The target is a DUF2187 domain-containing protein from Vagococcus, possibly a single domain of it: MISKNKKLITGTISEIFTNIPETKQRINNAKTAVIKYEIDNQVCYSQNRINVSINSQVGDSIEIYYEIDNVTKVYKKIL

The starting binder is a nanobody, numbered sequentially like the target: EVQLVESGGGLVQAGGSLRLSCVASGIIIRSHVMAWYRQPPGNERDWVATILNENTSYADSVKGRFTVSRDNAKNTLYLQMNSLEPEDTATYYCWDNGNRIWGQGTLVTVSS

Predicted structure:
């Protein structure tokens, strides 16, 4: 499997979505978010959503990775 | 009002070339991250290419064949598509990431 090159950056939570699965899964990590960040003084919004804490709020800082070869694709940094 | 209007799509034979244009109004795209996406018939919208300042990024499936660029004087984003394959058949959308606005799309059909 080929690993994607990524770069660490701090962004902010721009939008939060609650997505409760209809399958009644035991995982209640129901919040996902679009992340706002800046690369070379240009505003980026993530093309994908990432899981965030149930206690997360719009405006919270979050560390993410973005792909070098697809700069709007992001991943949450695991603490 | 901010608008993105794509043009340049059409029917082309495999191996051919097309250049798509995305004209922006109501914004200046020079300061925005801009991208092209495509939606093949019956499929999800897939990322194709992104431009950030002078840096460009491409999906593996189009790398070496497609080139994204912009002309800041014309406030226009381009996608040059060469060596087209039937698998490139899709509706192509311009995306202003900074404003999170889609264009209306332009259809590209590549026949074998």
């Amino acid at each position: 499997m080929i690993s994607k090159n990524k770069k660490l950056i701090t962004g902010t939570i721009s939008e939060i979505f609650t997505n409760i699965p209809e399958t009644k899964q035991r995982i209640n990590n129901a919040k996902t978010a679009v992340i706002k960040y800046e690369i070379d003084n240009q505003v980026c919004y993530s093309q994908n959503r990432i899981n965030v804490s149930i206690n997360s709020q719009v405006g919270d800082s979050i560390e993410i990775y973005y792909e070098i070869d697809n700069v709007t694709k992001v991943y949450k940094k695991i603490l | 009002e901010v608008q993105l209007v794509e043009s340049g799509g059409g029917l082309v034979q495999a191996g051919g070339s097309l250049r798509l244009s995305c004209v922006a109004s109501g914004i200046i795209i020079r300061s925005h991250v801009m991208a092209w996406y495509r939606q093949p018939p019956g499929n999800e919208r897939d990322w194709v290419a992104t431009i950030l300042n002078e840096n460009t990024s491409y999906a593996d499936s189009v790398k070496g064949r497609f080139t994204v660029s912009r002309d800041n004087a014309k406030n226009t984003l381009y996608l040059q598509m060469n060596s087209l394959e039937p698998e490139d058949t899709a509706t192509y959308y311009c995306w202003d990431n900074g404003n999170r606005i889609w264009g209306q799309g332009t259809l590209v059909t590549v026949s074998s």

The site comprises target strand residues V34 and Q42 to Y45, plus loop residues S46, Q47 and I68 to T72. All structures and binding effects here are computed and still await experimental testing. Each mutant is built on, and compared with, the best design so far, called the incumbent.

We begin with N53A+G98N. Binder N53, in CDR2, hydrogen-bonds to and rests against target Q42, while G98, in CDR3, grazes target V43 and Y45. The mutant comes out behind in the prediction. A53 holds no lasting contact and N98 adds none, so the lost hydrogen bond is the likelier cause.

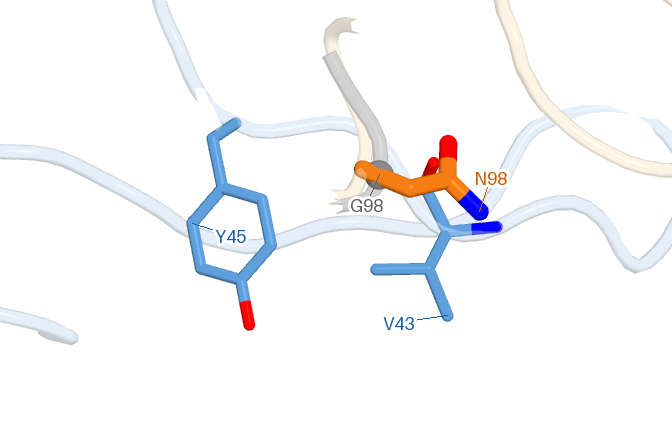
G98N beside target V43 and Y45, with the old side chain gray, the new one orange and target residues blue. Each close-up shows one of several predicted models, with close polar atoms joined by dashes; the description keeps to bonds found in a majority of the models.

In N55S+N97T+G98S, binder N55 only brushes target D40, but N97 lies against target Y45 and hydrogen-bonds to its backbone. The combination is predicted to be very damaging, and no reliable pose emerges. Threonine's branch may fit poorly beside the target strand, though the other substitutions could contribute.

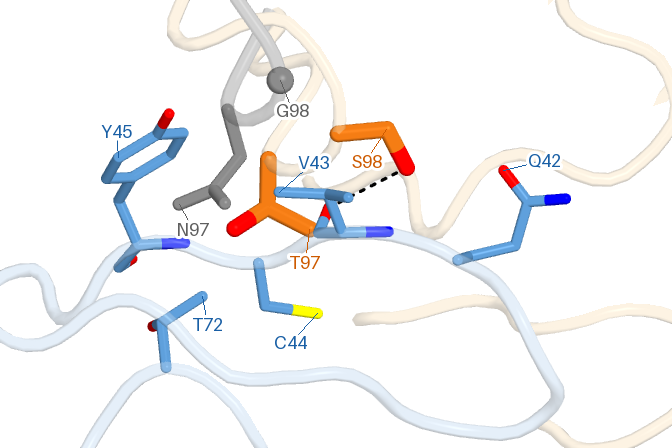
N97T+G98S near target V43, C44 and Y45.

R30L+R100K replaces two binder arginines: R30 skims target Q42, and R100 forms a salt bridge with target E15 and leans on Y45. The pair is predicted to weaken binding. K100 keeps both interactions, L30 has no stable contact, and binder L52 gains target V71. These contacts do not explain the decline.

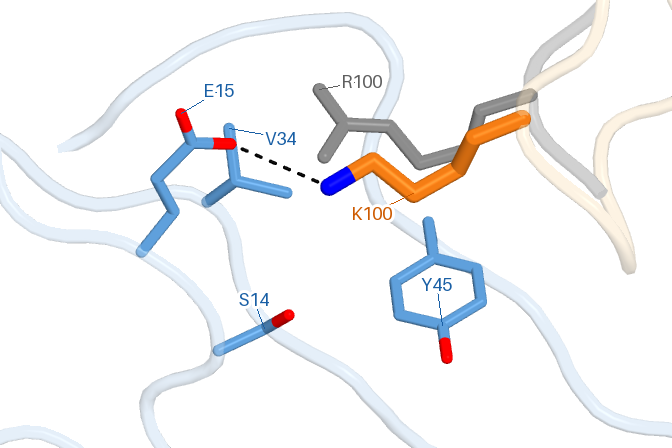
R100K with target E15, V34 and Y45.

N97S+G98K revisits the asparagine bonded to the target Y45 backbone and the glycine next to it. In the prediction it comes out ahead, becoming the incumbent. S97 keeps the hydrogen bond, while K98 hardly touches the target. Binder V33, Y37 and W47 gain contact with target C44, Q47 and D69, respectively, suggesting that the smaller serine lets the surfaces settle closer.

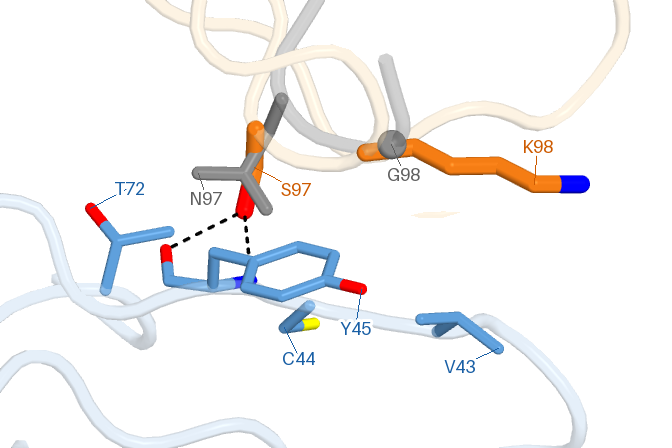
N97S+G98K beside target V43, C44 and Y45.

S97L+R100W alters that bonded serine and the arginine that pairs with target E15 and lies against V34 and Y45. It is predicted to be very harmful, leaving the binding arrangement uncertain. Leucine cannot make a side-chain hydrogen bond, tryptophan cannot make a salt bridge, and either might crowd the site.

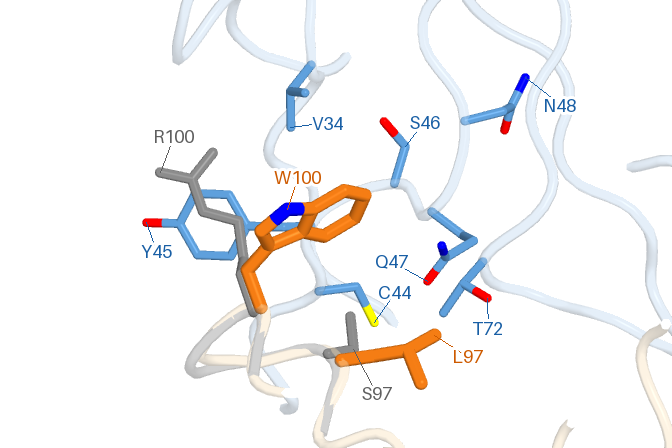
S97L+R100W overlaid on the incumbent's pose, near target V34, Y45 and S46.

Next is S57K+S97G. Binder S57, in CDR2, touches target D69 and hydrogen-bonds to its backbone, as S97 bonds to that of target Y45. The prediction puts this mutant behind. K57 trades its hydrogen bond for a salt bridge with D69, and G97 bonds to Y45 through its own backbone. Binder Y37 and L52 also reach target T72 and D40, respectively. These gains may not repay the loss of the serine hydroxyls.

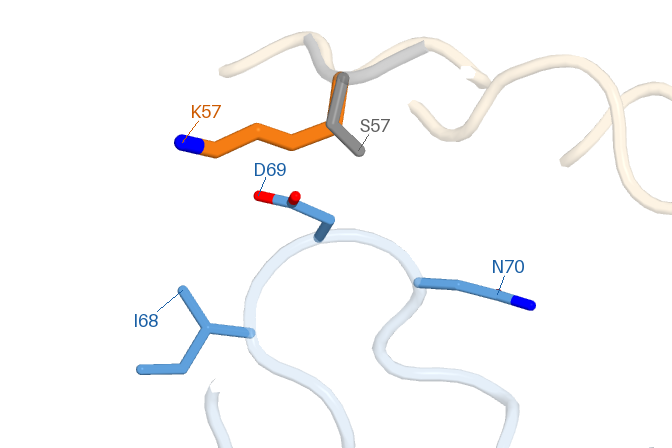
S57K beside target I68, D69 and N70.

With H32N+R100Q, the residues replaced are binder H32, at the fringe of target Q42, and R100, the partner of target E15. The pair is predicted to strengthen binding and takes over as incumbent. N32 remains peripheral, and Q100 rests on target Y45 without the salt bridge. That bridge is evidently dispensable, perhaps because exposed charges are already well satisfied by water, but the contacts do not explain the gain.

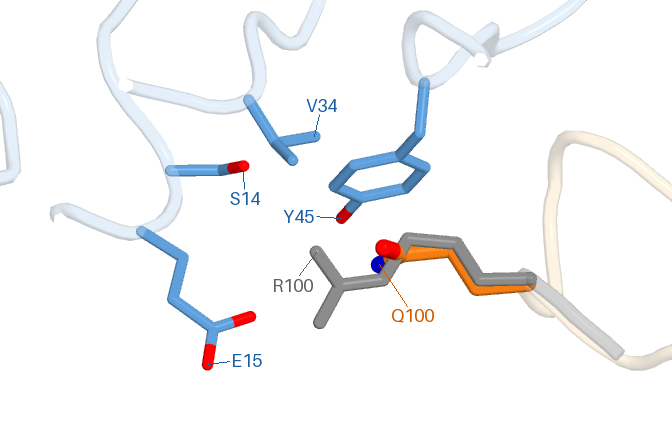
R100Q with target E15, V34 and Y45.

T50V+S97F changes binder T50, which lightly touches target D69, N70 and V71, and S97, still bonded to the target Y45 backbone. The predicted effect is severely damaging, with no dependable placement of the nanobody. Both positions lose a hydroxyl, and a phenyl ring may be too large at 97.

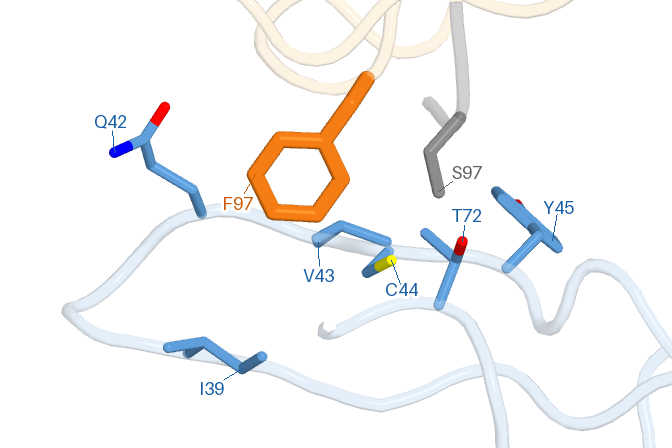
S97F near target V43, C44, Y45 and T72.

In S31K+S57D, binder S31 has only slight contact with target Q42, whereas S57 bonds to the target D69 backbone. This mutant falls far behind in the prediction and lacks a credible pose. Repulsion between binder D57 and target D69 is a plausible reason, although K31 may share the blame.

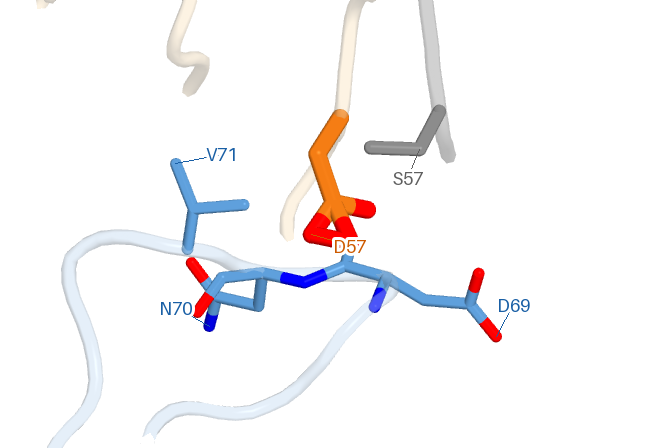
S57D beside target D69, N70 and V71.

S57R+S97W replaces the serines bonded to the backbones of target D69 and Y45. Binding is predicted to weaken sharply, and the complex has no well-defined geometry. Tryptophan continues the pattern of bulky hydrophobic residues at 97, so this result says little about arginine at 57.

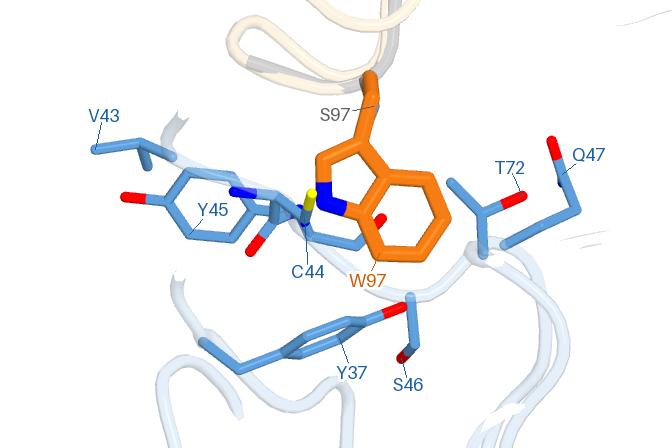
S97W overlaid on the incumbent's pose, near target C44, Y45 and T72.

Now consider S31D+N53T+S57R. Binder S31 grazes target Q42, N53 hydrogen-bonds to Q42 and the target D40 backbone, and S57 bonds to the target D69 backbone. The set is predicted to be advantageous and becomes the incumbent. D31 and T53 make backbone hydrogen bonds to Q42, and T53 bonds to it through its side chain too. R57 bonds to the target I68 backbone while lying against D69.

Nearby, binder L52 leaves target I39, K98 takes over from Q100 against target Y45, and Q100 meets target V34. Binder D60 ends up close to the like-charged target D69. The richer bonding around Q42 and the reach of arginine may both help, though neither is tested alone. Since R57 is accommodated here, W97 looks the likelier problem in the previous mutant.

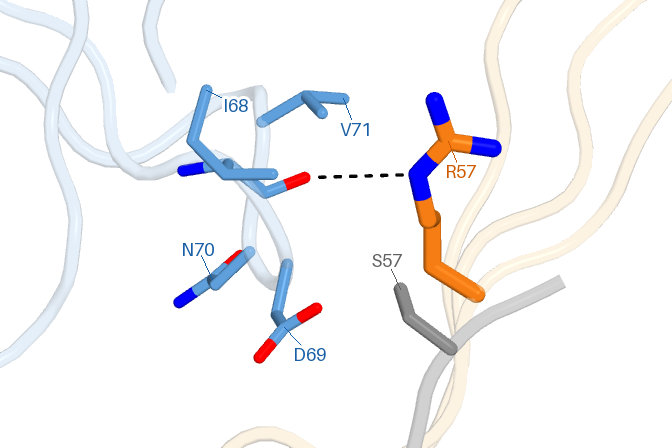
S57R with target I68, D69, N70 and V71.

E54L+W95N+Q100R involves binder E54, marginal to target Q42; W95, nestled against target S46, Q47 and T72; and Q100, which touches target V34 and bonds to the S46 backbone. It is predicted to be strongly harmful. L54 has no persistent contact, N95 only hydrogen-bonds to Q47, and binder Y37 loses Q47. R100 regains target E15 and Y45, but that probably cannot replace the broad surface of tryptophan.

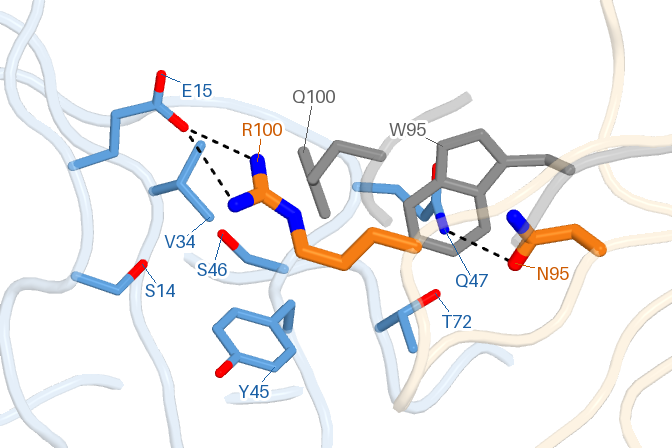
W95N+Q100R among target E15, Y45, S46, Q47 and T72.

R57S+S97N restores two starting residues, replacing the arginine bonded to the target I68 backbone and the serine bonded to that of target Y45. It comes out far behind in the prediction. S57 bonds to the target D69 backbone, and N97 keeps the Y45 bond while pressing on target C44 and Y45. However, binder W95 loses target S46 and Q100 loses target V34, hinting that the larger asparagine props CDR3 away.

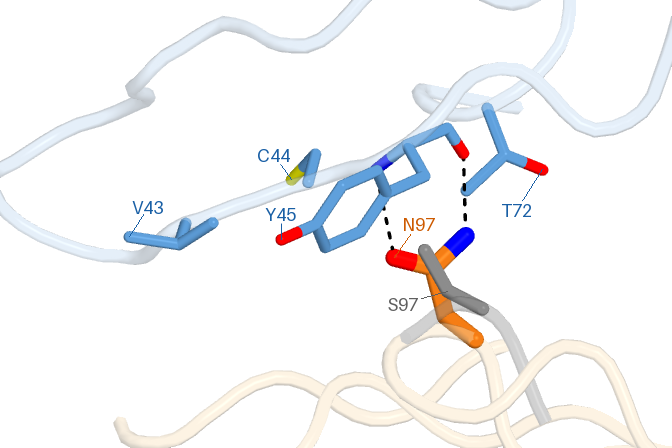
S97N beside target V43, C44, Y45 and T72.

In L52E+R57Y, binder L52 sits against target Q42 and V71, and R57 spans target I68 and D69. The prediction finds the pair highly damaging and yields no trustworthy pose. Glutamate brings a charge to a partly nonpolar contact, while tyrosine removes a positive charge beside an acidic residue; either could be costly.

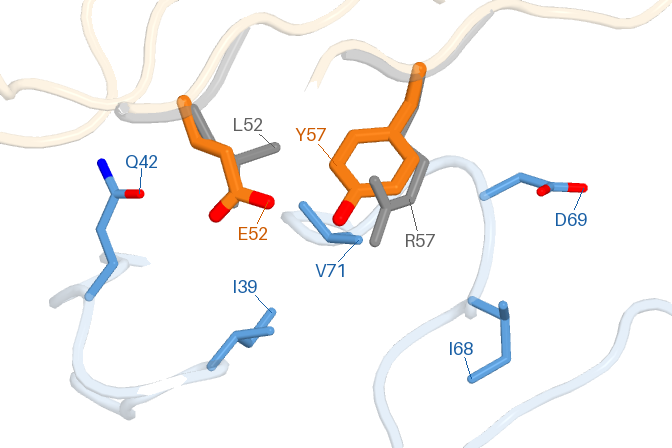
L52E+R57Y overlaid on the incumbent's pose, near target Q42, I68, D69 and V71.

D31I+T50Y changes binder D31, whose backbone bonds to target Q42, and T50, which just reaches target N70 and V71. A large weakening of binding is predicted, with the docking left unresolved. Isoleucine could in principle keep a backbone bond, so tyrosine crowding the target loop is a reasonable, unproven suspect.

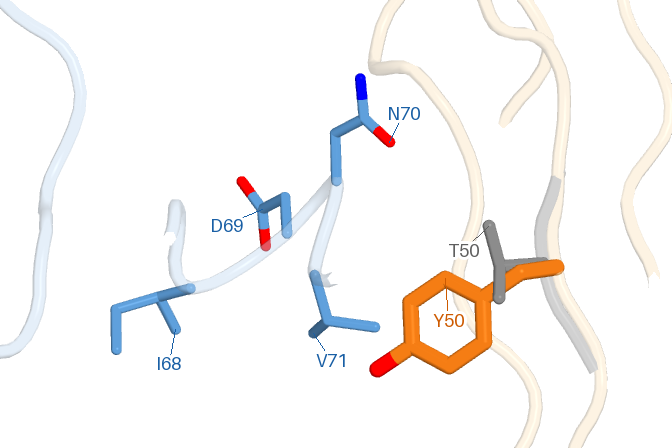
T50Y overlaid on the incumbent's pose, near target D69, N70 and V71.

L52F+T53N+W95S alters binder L52 against target Q42 and V71, T53 bonded to Q42, and W95 against target S46, Q47 and T72. This mutant is predicted to be very harmful, and no convincing complex results. Shrinking W95 again accompanies a steep decline, though the CDR2 substitutions may also disturb the fit around Q42.

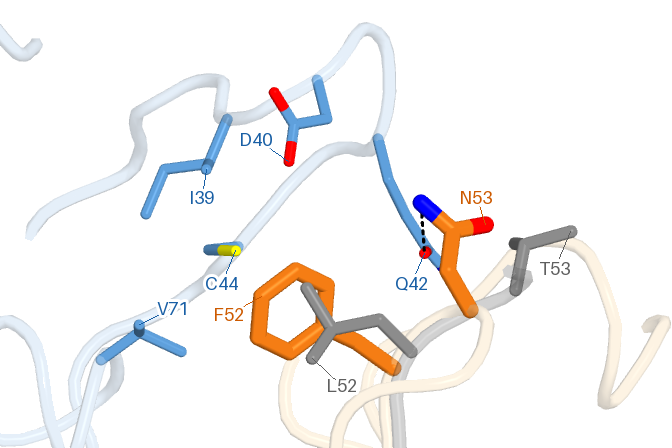
L52F+T53N near target Q42, C44 and V71.

The overall best design carries S31D+H32N+N53T+S57R+N97S+G98K+R100Q. It comes out far ahead of the start in the prediction, with a confidently modelled interface: EVQLVESGGGLVQAGGSLRLSCVASGIIIRDNVMAWYRQPPGNERDWVATILTENTRYADSVKGRFTVSRDNAKNTLYLQMNSLEPEDTATYYCWDSKNQIWGQGTLVTVSS

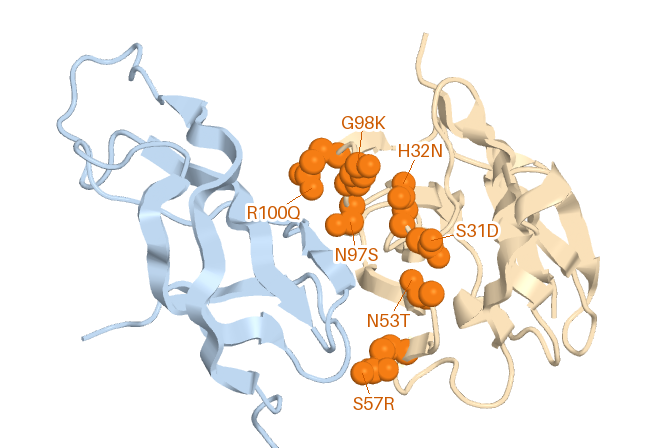
The whole final complex, with the target pale blue, the binder pale orange and side chains that differ from the start as orange spheres.

For this target, the predictions favor a small hydrogen-bonding side chain, serine, at binder position 97 against the target Y45 backbone, and a large aromatic at 95 over target S46, Q47 and T72. Binder Y37 and W102 add contact with Q47, and W47 covers target D69 and N70. Target Q42 is best served by polar threonine at 53 and the backbone of 31, with leucine at 52 bridging to target V71. Arginine at 57 suits target I68 and D69, while neutral glutamine suffices at 100, with no salt bridge to target E15.

The predictions disfavor bulky hydrophobic residues at 97, shrinking W95, acidic residues at 52 or 57, and aromatics at 50, 52 or 57. Because every mutant combines substitutions, these preferences remain inferences, best supported where a pattern recurs, as at 95 and 97.